Scientist: The target is a Bacteroidota 4'-phosphopantetheinyl transferase: MIQNTKREVFFRTLEILIKDFNCRDEYDDLGVKFYKIELSNFQKLAPSLMPFLSHSESNRANRFHFVKDKNTFVICRTVLKFLLAEQTGLDIHNIFIESDSNKKPFLPSHPSVHFNISHATDYAIIAIAKSPVGVDIEYVNKEFNFEDILPTVFNKSEIDEVNTSGGHVTFYKLWTRKEAIVKAIGVGIDDNISEIISLDGCQNIPSEFLGPIKQLQVFSFKLNEDYFGAVAISETSKCPDKLLFYQIPNTFLFSKEA

The starting nanobody, numbered sequentially along its chain, is: EVKLVESGGGLVQPGGSLRLSCAASGFLVGDYNIGWYRQTPGKQRDLVADINDGGDTYYGDSVKGRFTISRDNTKNTVYLQMNSLKPEDTAVYYCARDDLYSDDDGAYWGQGTQVTVSS

The two are predicted to dock like this:
């Protein structure tokens, strides 16, 4: 018998603060670190990063037909592996990333180290945390006609908000919130995503959609005027004034060379 | 739910044209690499055409100049325009989405649409 219990999830928008990677503190009040990669700054470096990839990662990289796509994968995976190596104290060649049954990447050697990554066009965001975390960013395509997708993803109150309050901006805000939640929970494709109301404020979400997660906060952010995103952070009730992102410098990987 | 639904297949004479559609739900087609593949009985699926998130296109050698992949973000749909069809193009055509951030080699696949080119 399924009990009808609900858990509170809090949704709000925060401004971001971009900080120098070399001025990093330990975990903030949220227990999470966020990193921003401007992918165009790394495109010429990408071929030299291939030796850091595992055999399976190299095979994946080599299946891309377009150099930009291959480079994006190589850059994102290499930066992630260096950050995980720093977090765990392991040498990067001992960072082995696997995917679970829901295609979510994880680090089997250190299951208490949680991470998630999202990329859109010129940017990638990496989150590393002490508890499950999800991140999603989207390029705001003002030519995208989302009318046919709305009822497959959103309930009526969300559809009304998109139609009355801001069109594309509201669409991407709500969409990224749902994507971040799905990625934090680690479930695969969920037919019930429209039942997870992602409007601002405190929302009551059926506990079966959150699994073992008892607390979840979802923060929307504007990376810049063309990119919206959201983060879903588990096991905290704290709300910071701003989301802190560390900019990965284009010299990051030079400092890691022997 | 990530879902890909192919349509537009059918029977056509050699030299004819068809347009295949891949309607996506649960994700935004502009964010991913979307490809068309085809399979004949007893063979592996072959890449026919691919379009990335930046709109760059790739074509298999046997279809270059005859097939065109395109994307309509307003309908969340990817198309394959097939011109100058040959009997060798007879196959089940599949639409697939590649997941860039997992080591999982498994793309999300549609159920396929049959294309038959015969006189």
């Amino acid at each position: 018998m399924i009990q009808n219990t609900k858990r509170e999830v809090f949704f709000r928008t925060l401004e971001i603060l971009i900080k120098d990677f070399n001025c990093r503190d330990e975990y903030d009040d949220l227990g999470v670190k966020f990193y921003k990669i401007e992918l165009s700054n790394f495109q010429k470096l990408a071929p030299s990063l291939m030796p850091f990839l595992s055999h399976s990662e190299s095979n994946r990289a080599n299946r891309f037909h377009f150099v930009k796509d291959k480079n994006t994968f190589v850059i994102c995976r290499t930066v992630l592996k260096f950050l995980l190596a720093e977090q765990t104290g392991l040498d990067i060649h001992n960072i082995f990333i696997e995917s679970d049954s829901n295609k979510k990447p994880f680090l089997p050697s250190h299951p208490s180290v949680h991470f998630n990554i999202s990329h859109a066009t010129d940017y990638a965001i990496i989150a590393i945390a002490k508890s499950p975390v999800g991140v999603d960013i989207e390029y705001v395509n003002k030519e995208f006609n989302f009318e046919d997708i709305l009822p497959t993803v959103f309930n009526k109150s969300e559809i009304d908000e998109v139609n009355t309050s801001g069109g594309h901006v509201t669409f991407y805000k709500l969409w990224t919130r749902k994507e971040a939640i799905v990625k934090a929970i680690g479930v695969g494709i969920d037919d019930n995503i429209s039942e997870i109301i992602s409007l601002d404020g405190c929302q009551n979400i059926p506990s079966e959609f959150l699994g073992p997660i008892k607390q979840l906060q979802v923060f929307s952010f504007k990376l810049n005027e063309d990119y919206f995103g959201a983060v879903a952070i588990s096991e905290t009730s704290k709300c910071p004034d701003k989301l802190l992102f560390y900019q990965i410098p284009n010299t990051f990987l030079f400092s890691k060379e022997a | 739910e990530v879902k890909l639904v192919e349509s537009g297949g059918g029977l056509v004479q050699p030299g004819g044209s068809l347009r295949l559609s891949c309607a996506a739900s649960g994700f935004l087609v502009g964010d991913y690499n979307i490809g068309w593949y085809r399979q004949t009985p007893g063979k592996q699926r072959d890449l026919v055409a691919d379009i990335n998130d930046g709109g760059d296109t790739y074509y298999g050698d046997s279809v270059k100049g005859r097939f065109t992949i395109s994307r309509d973000n307003t309908k969340n749909t990817v198309y394959l325009q097939m011109n100058s069809l040959k009997p060798e193009d007879t196959a089940v055509y599949y639409c697939a989405r590649d997941d860039l951030y997992s080591d999982d080699d498994g793309a999300y696949w549609g159920q396929g649409t049959q294309v038959t080119v015969s006189s």

Colleague: Every structure and effect here is computed from a prediction of the complex, not measured.

Scientist: Does N52I with D98A reduce the binder's predicted affinity?

Colleague: Yes, sharply. In CDR2, Asn52 rests against target Phe66 and hydrogen-bonds to target Asp69, while CDR3's Asp98 forms a salt bridge with target Arg60. Neither new side chain can make those polar bonds, and the mutant cannot be placed reliably. Either substitution could be responsible.

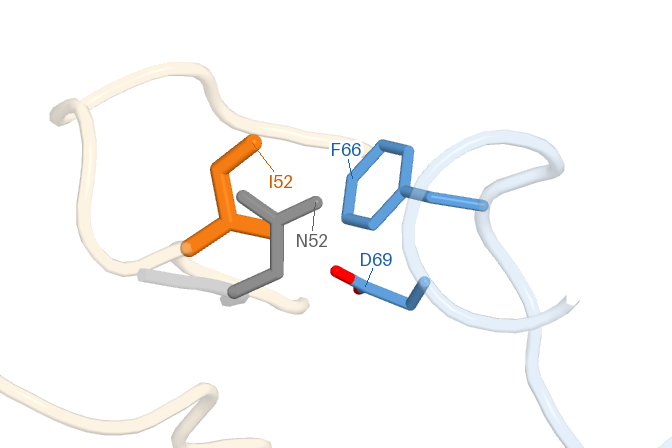
N52I beside target Phe66 and Asp69, with the old side chain gray, the new one orange and target residues blue. Here and below, any dashes link polar atoms that lie close in one sampled model; a bond that most other predictions lack is treated as absent in the text.

Scientist: Is the predicted effect of D56R with D104P positive, negative or null?

Colleague: Negative. Binder position 56 lies against target Phe66 either way. In CDR3, Asp104 only grazes target Lys103, whereas Pro104 meets target Ser56 and makes a backbone hydrogen bond to Arg63. Those contacts don't explain the decline.

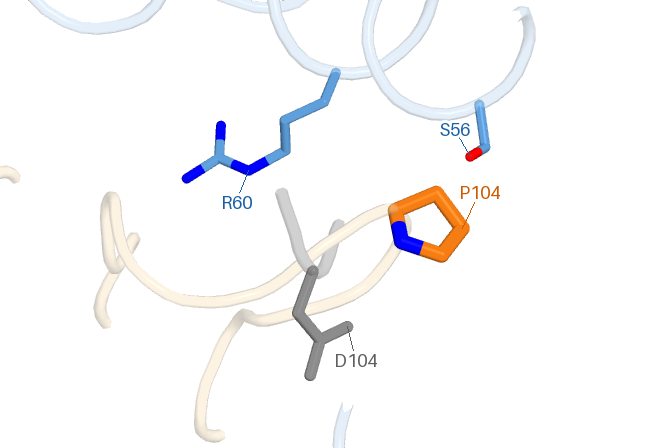
D104P near target Ser56 and Arg60, with the old binder laid onto the new pose.

Scientist: Is N52Y tolerated without loss of predicted affinity?

Colleague: No, much is lost, and no dependable binding mode emerges. Tyrosine can hydrogen-bond, but its ring may be too large for the place asparagine occupies beside target Phe66 and Asp69.

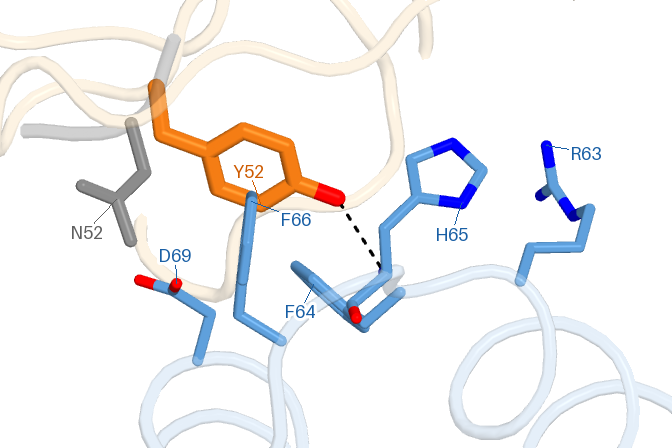
N52Y among target Arg63, Phe64, His65, Phe66 and Asp69.

Scientist: Does N52F reduce the modelled affinity?

Colleague: Yes, greatly, again leaving the binder's placement uncertain. Taken with the tyrosine and isoleucine mutants, this suggests that the spot beside target Asp69 suits a small polar side chain.

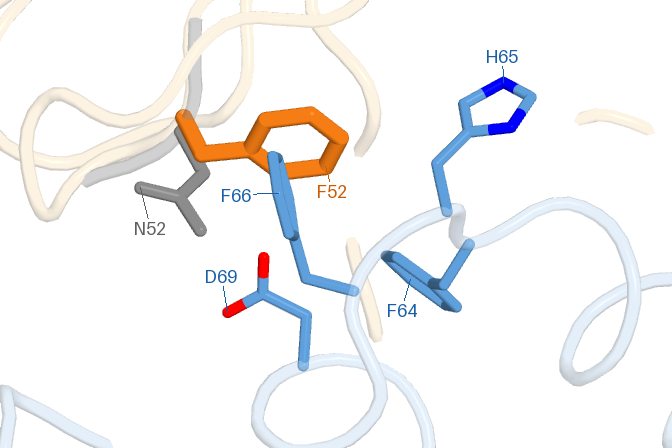
N52F beside target Phe64, His65, Phe66 and Asp69.

Scientist: Which way does L28N with D105N move predicted affinity?

Colleague: Far down, with no trustworthy pose. In CDR1, Leu28 nestles against target Phe144, Phe171 and Trp175, while binder Asp105 has no steady partner. Putting a polar amide on that aromatic patch is the likelier cause, though the pair doesn't isolate it.

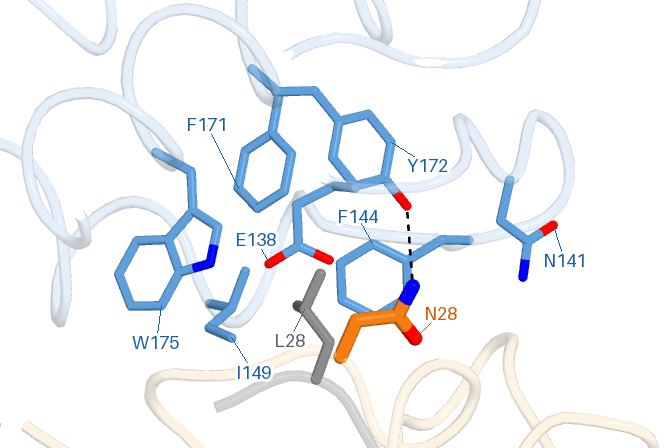
L28N near target Phe144, Ile149, Phe171, Tyr172 and Trp175.

Scientist: Is N33R with Y108N tolerated?

Colleague: No, predicted affinity falls. In CDR1, Arg33 leans on target Phe64 but gives up asparagine's hydrogen bond to Asp69. In CDR3, Asn108 hardly reaches target Lys103, which the tyrosine ring lies against. A new backbone hydrogen bond from binder Ser102 to target Arg60 apparently cannot compensate.

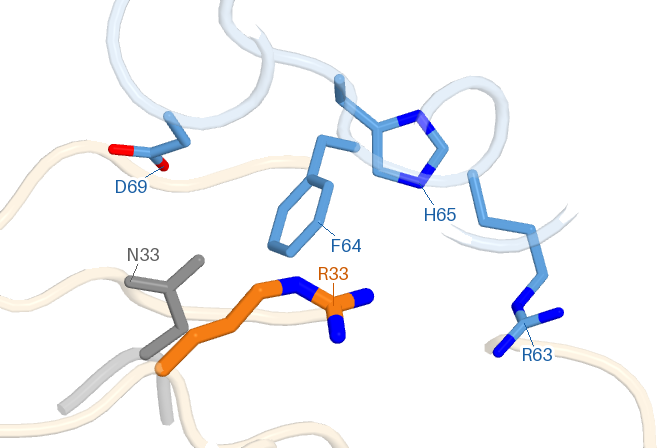
N33R among target Arg63, Phe64, His65 and Asp69.

Scientist: Does Y58F reduce the computed affinity?

Colleague: No, it stays about level. Either ring at this CDR2 position sits against target His65 and Phe66, so the hydroxyl seems dispensable. Binder Asp50 also picks up contact with target His65, but the starting sequence remains the best design so far.

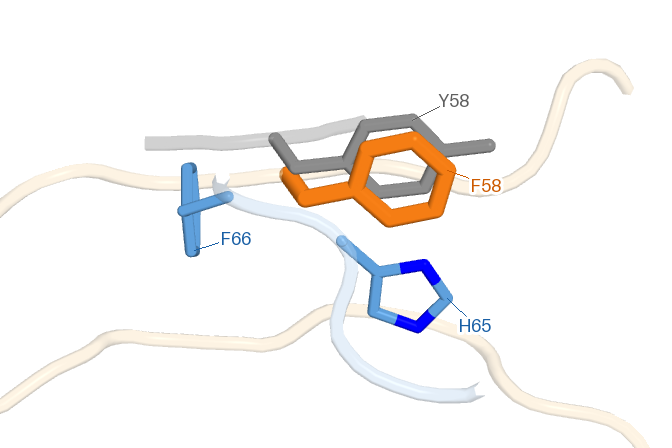
Y58F beside target His65 and Phe66.

Scientist: Is the expected effect of G26A with D31F positive, negative or null?

Colleague: Positive, so both CDR1 substitutions are carried forward. Binder Asp31 sits near the like charge of target Glu138. Phe31 removes that pairing and contacts target Glu138, Phe144, Phe171, Tyr172 and Trp175, plausibly trading repulsion for aromatic packing.

Binder Gly26 skims target Trp175 and Glu179, while Ala26 settles on Ile189 and Asp190. Nearby, binder Leu28 gains target Ile149 and Val153, and binder Tyr32 hydrogen-bonds to target Glu179. Neither substitution can take sole credit.

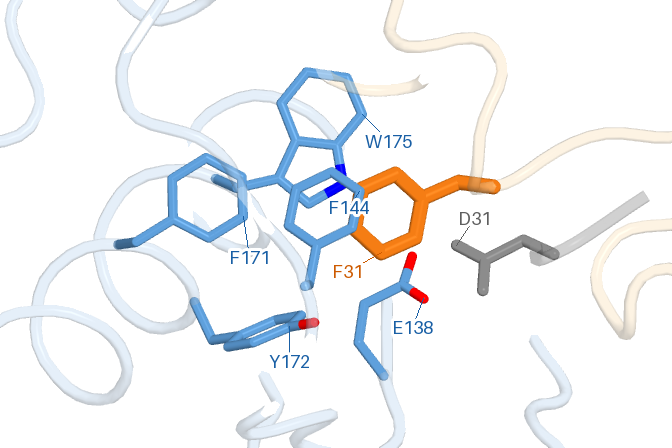
D31F among target Glu138, Phe144, Phe171, Tyr172 and Trp175.

Scientist: Does that design tolerate Y101L?

Colleague: Yes, and predicted affinity even improves, making this the best design so far. In CDR3, Leu101 keeps tyrosine's contacts with target Cys76, Ile117, Ser118 and His119, and its backbone hydrogen bond to Arg77. It adds target Thr72, while binder Leu100 gains target Asp69 and Thr72. Hydrogen bonds to target His119 and Ser99 disappear, so a better nonpolar fit may outweigh them.

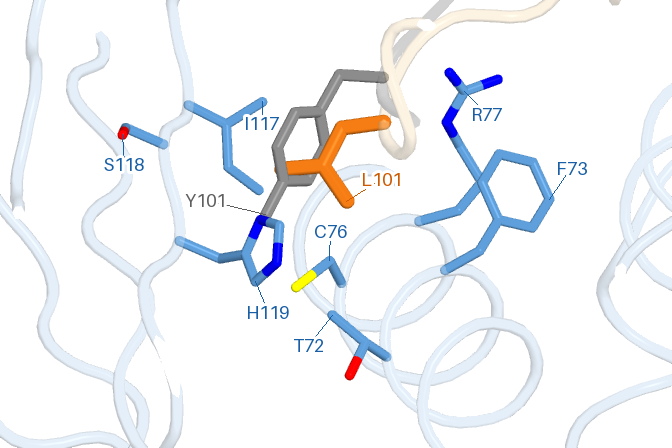
Y101L among target Thr72, Cys76, Arg77, Ile117, Ser118 and His119.

Scientist: Does D56R alone reduce predicted affinity?

Colleague: No, it changes little, and Asp56 stays. Both side chains contact target Phe66 despite their opposite charges, although some other contacts shift, including loss of binder Asn33's bond to target Asp69. This hints that D104P is the liability in the earlier pair, but the surrounding design now differs.

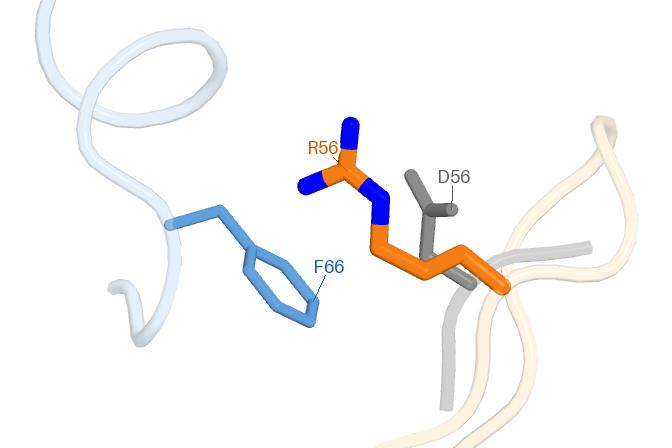
D56R beside target Phe66.

Scientist: What is the predicted effect of L101V with Y108R?

Colleague: Negative. The shorter Val101 retains target Cys76, Ile117 and His119 but loses Thr72, Ser118 and the backbone bond to Arg77, so it may underfill the pocket. Binder Arg108 gives up tyrosine's packing against target Lys103 and its hydrogen bond to the Asn102 backbone. Either change could matter.

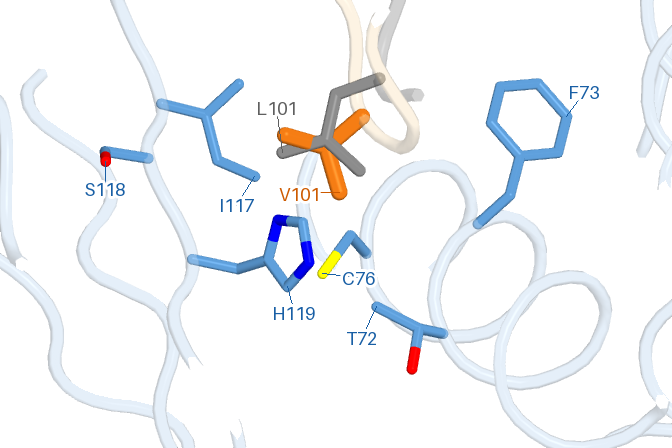
L101V among target Thr72, Phe73, Cys76, Ile117, Ser118 and His119.

Scientist: Is T57I tolerated?

Colleague: Yes, with modelled affinity essentially unchanged, and it isn't kept. Either residue at this CDR2 position only brushes target Phe66, so extra hydrophobicity probably has little to act on.

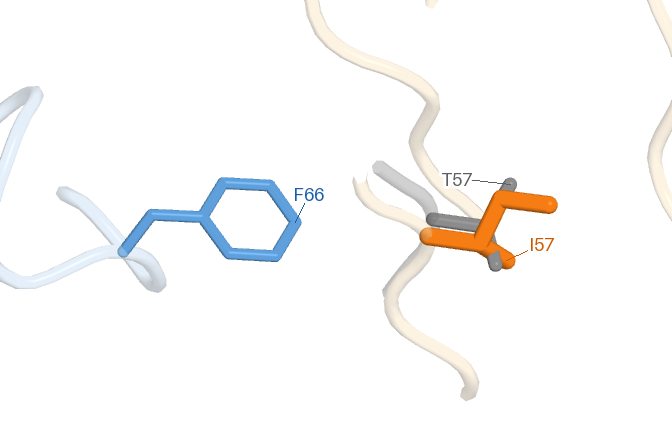
T57I near target Phe66.

Scientist: Does D98K with L100E reduce expected affinity?

Colleague: Yes, it does. Reversing the charge at binder position 98 removes the salt bridge to target Arg60. Binder Glu100 keeps target Phe64 and hydrogen-bonds to His119 and, through its backbone, Arg60, but loses leucine's packing with Asp69, Thr72 and Phe73. Both substitutions put a charge near a like one on the target, which may contribute.

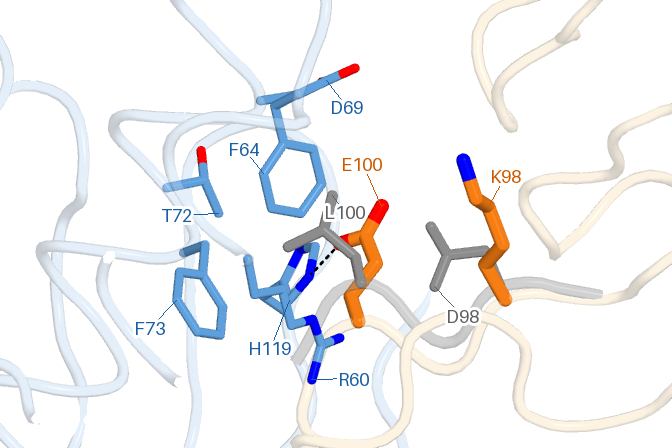
L100E and D98K with target Arg60, Phe64, Asp69, Thr72, Phe73 and His119.

Scientist: Is Y32H with N33R predicted to be positive, negative or null?

Colleague: Negative. Binder Tyr32 and Asn33 hydrogen-bond to target Glu179 and Asp69 respectively, and their replacements make only glancing contact. Histidine may lack tyrosine's reach. Both mutants containing Arg33 fare worse, though neither tests it alone.

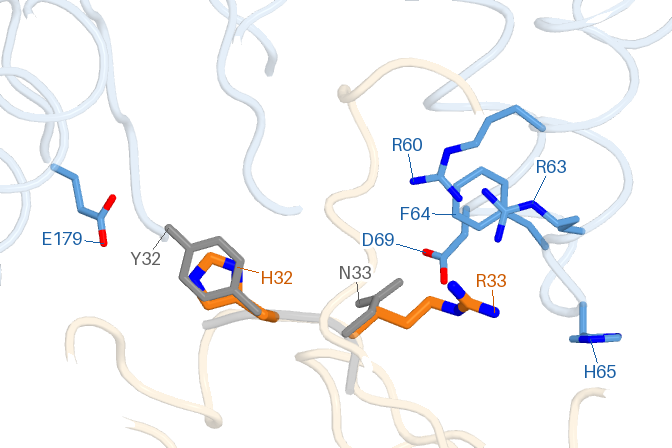
N33R and Y32H with target Phe64, His65, Asp69 and Glu179.

Scientist: Is L100Y with D105A tolerated?

Colleague: No, computed affinity drops. Binder Tyr100 keeps leucine's partners and adds a hydrogen bond to the backbone of target Asp69, but its neighbour Leu101 loses packing with target His119. Binder Ala105 forfeits the salt bridge that aspartate now makes with target Arg63. Crowding by the ring, the missing charge or both could explain it.

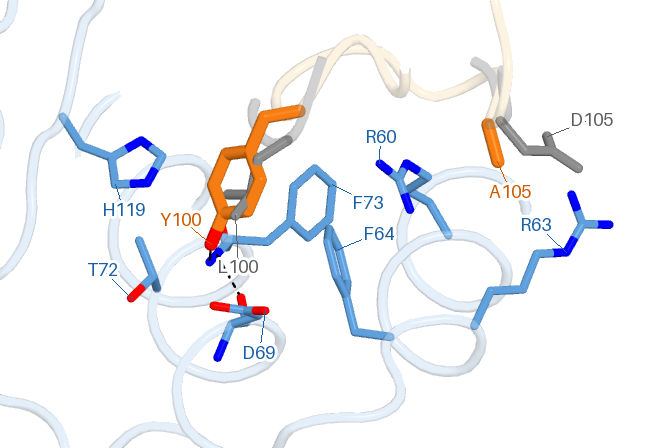
L100Y and D105A with target Arg63, Phe64, Asp69, Thr72, Phe73 and His119.

Scientist: Does N33H with D103P reduce predicted affinity?

Colleague: No, it raises it, and both are kept. In CDR3, Asp103 has a salt bridge with target Arg77 but also lies near the negative Glu57. Pro103 instead rests on target Ile97, Glu98 and Pro105, and may stiffen the loop. Binder Asp104 gains a salt bridge with target Arg60, and binder Asp50 a hydrogen bond to target His65.

Binder His33 loses asparagine's bond to target Asp69 and finds no steady partner. The contacts make proline the more plausible contributor, but the two effects aren't separated.

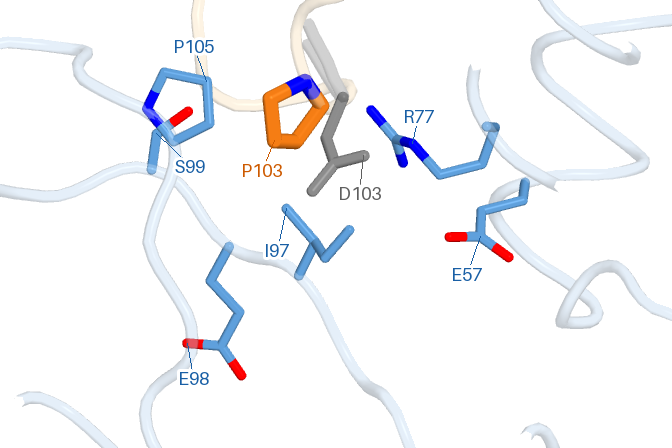
D103P among target Glu57, Arg77, Ile97, Glu98, Ser99 and Pro105.

Scientist: Which design is best overall?

Colleague: The one carrying G26A, D31F, N33H, Y101L and D103P. It is predicted to bind far better than the start, with a confidently modelled interface.

Its sequence is: EVKLVESGGGLVQPGGSLRLSCAASAFLVGFYHIGWYRQTPGKQRDLVADINDGGDTYYGDSVKGRFTISRDNTKNTVYLQMNSLKPEDTAVYYCARDDLLSPDDGAYWGQGTQVTVSS

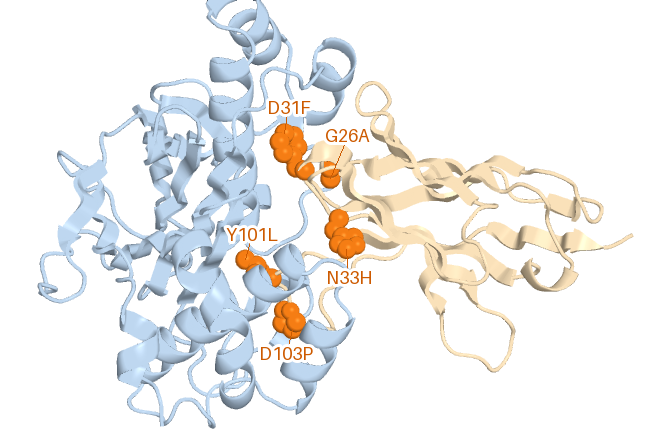
The whole final complex, with the target pale blue, the binder pale orange and side chains that differ from the start as orange spheres.

Scientist: So what does this target want from a binder?

Colleague: The predictions favor two hydrophobic anchors. In CDR1, Leu28 and Phe31 cover the aromatic patch around target Phe171 and Trp175. In CDR3, Leu100 and Leu101 fit around target Thr72 and His119, with leucine preferred to tyrosine at 101. Binder Ala26 and Pro103 add compact nonpolar contacts nearby.

Around these, they favor a small polar Asn52 facing target Asp69, an acidic Asp98 and Asp104 facing target Arg60, and binder tyrosines at 32 and 108 reaching target Glu179 and Lys103. Binder positions 56 to 58 accept the single substitutions tried, without gain.

The clearest thing they disfavor is an aromatic ring at binder position 52. With less certainty, because the substitutions come in pairs, they also argue against a polar residue at 28, arginine at 33, losing the acid at 98, a charged or bulky residue at 100, a shorter one at 101 and proline at 104.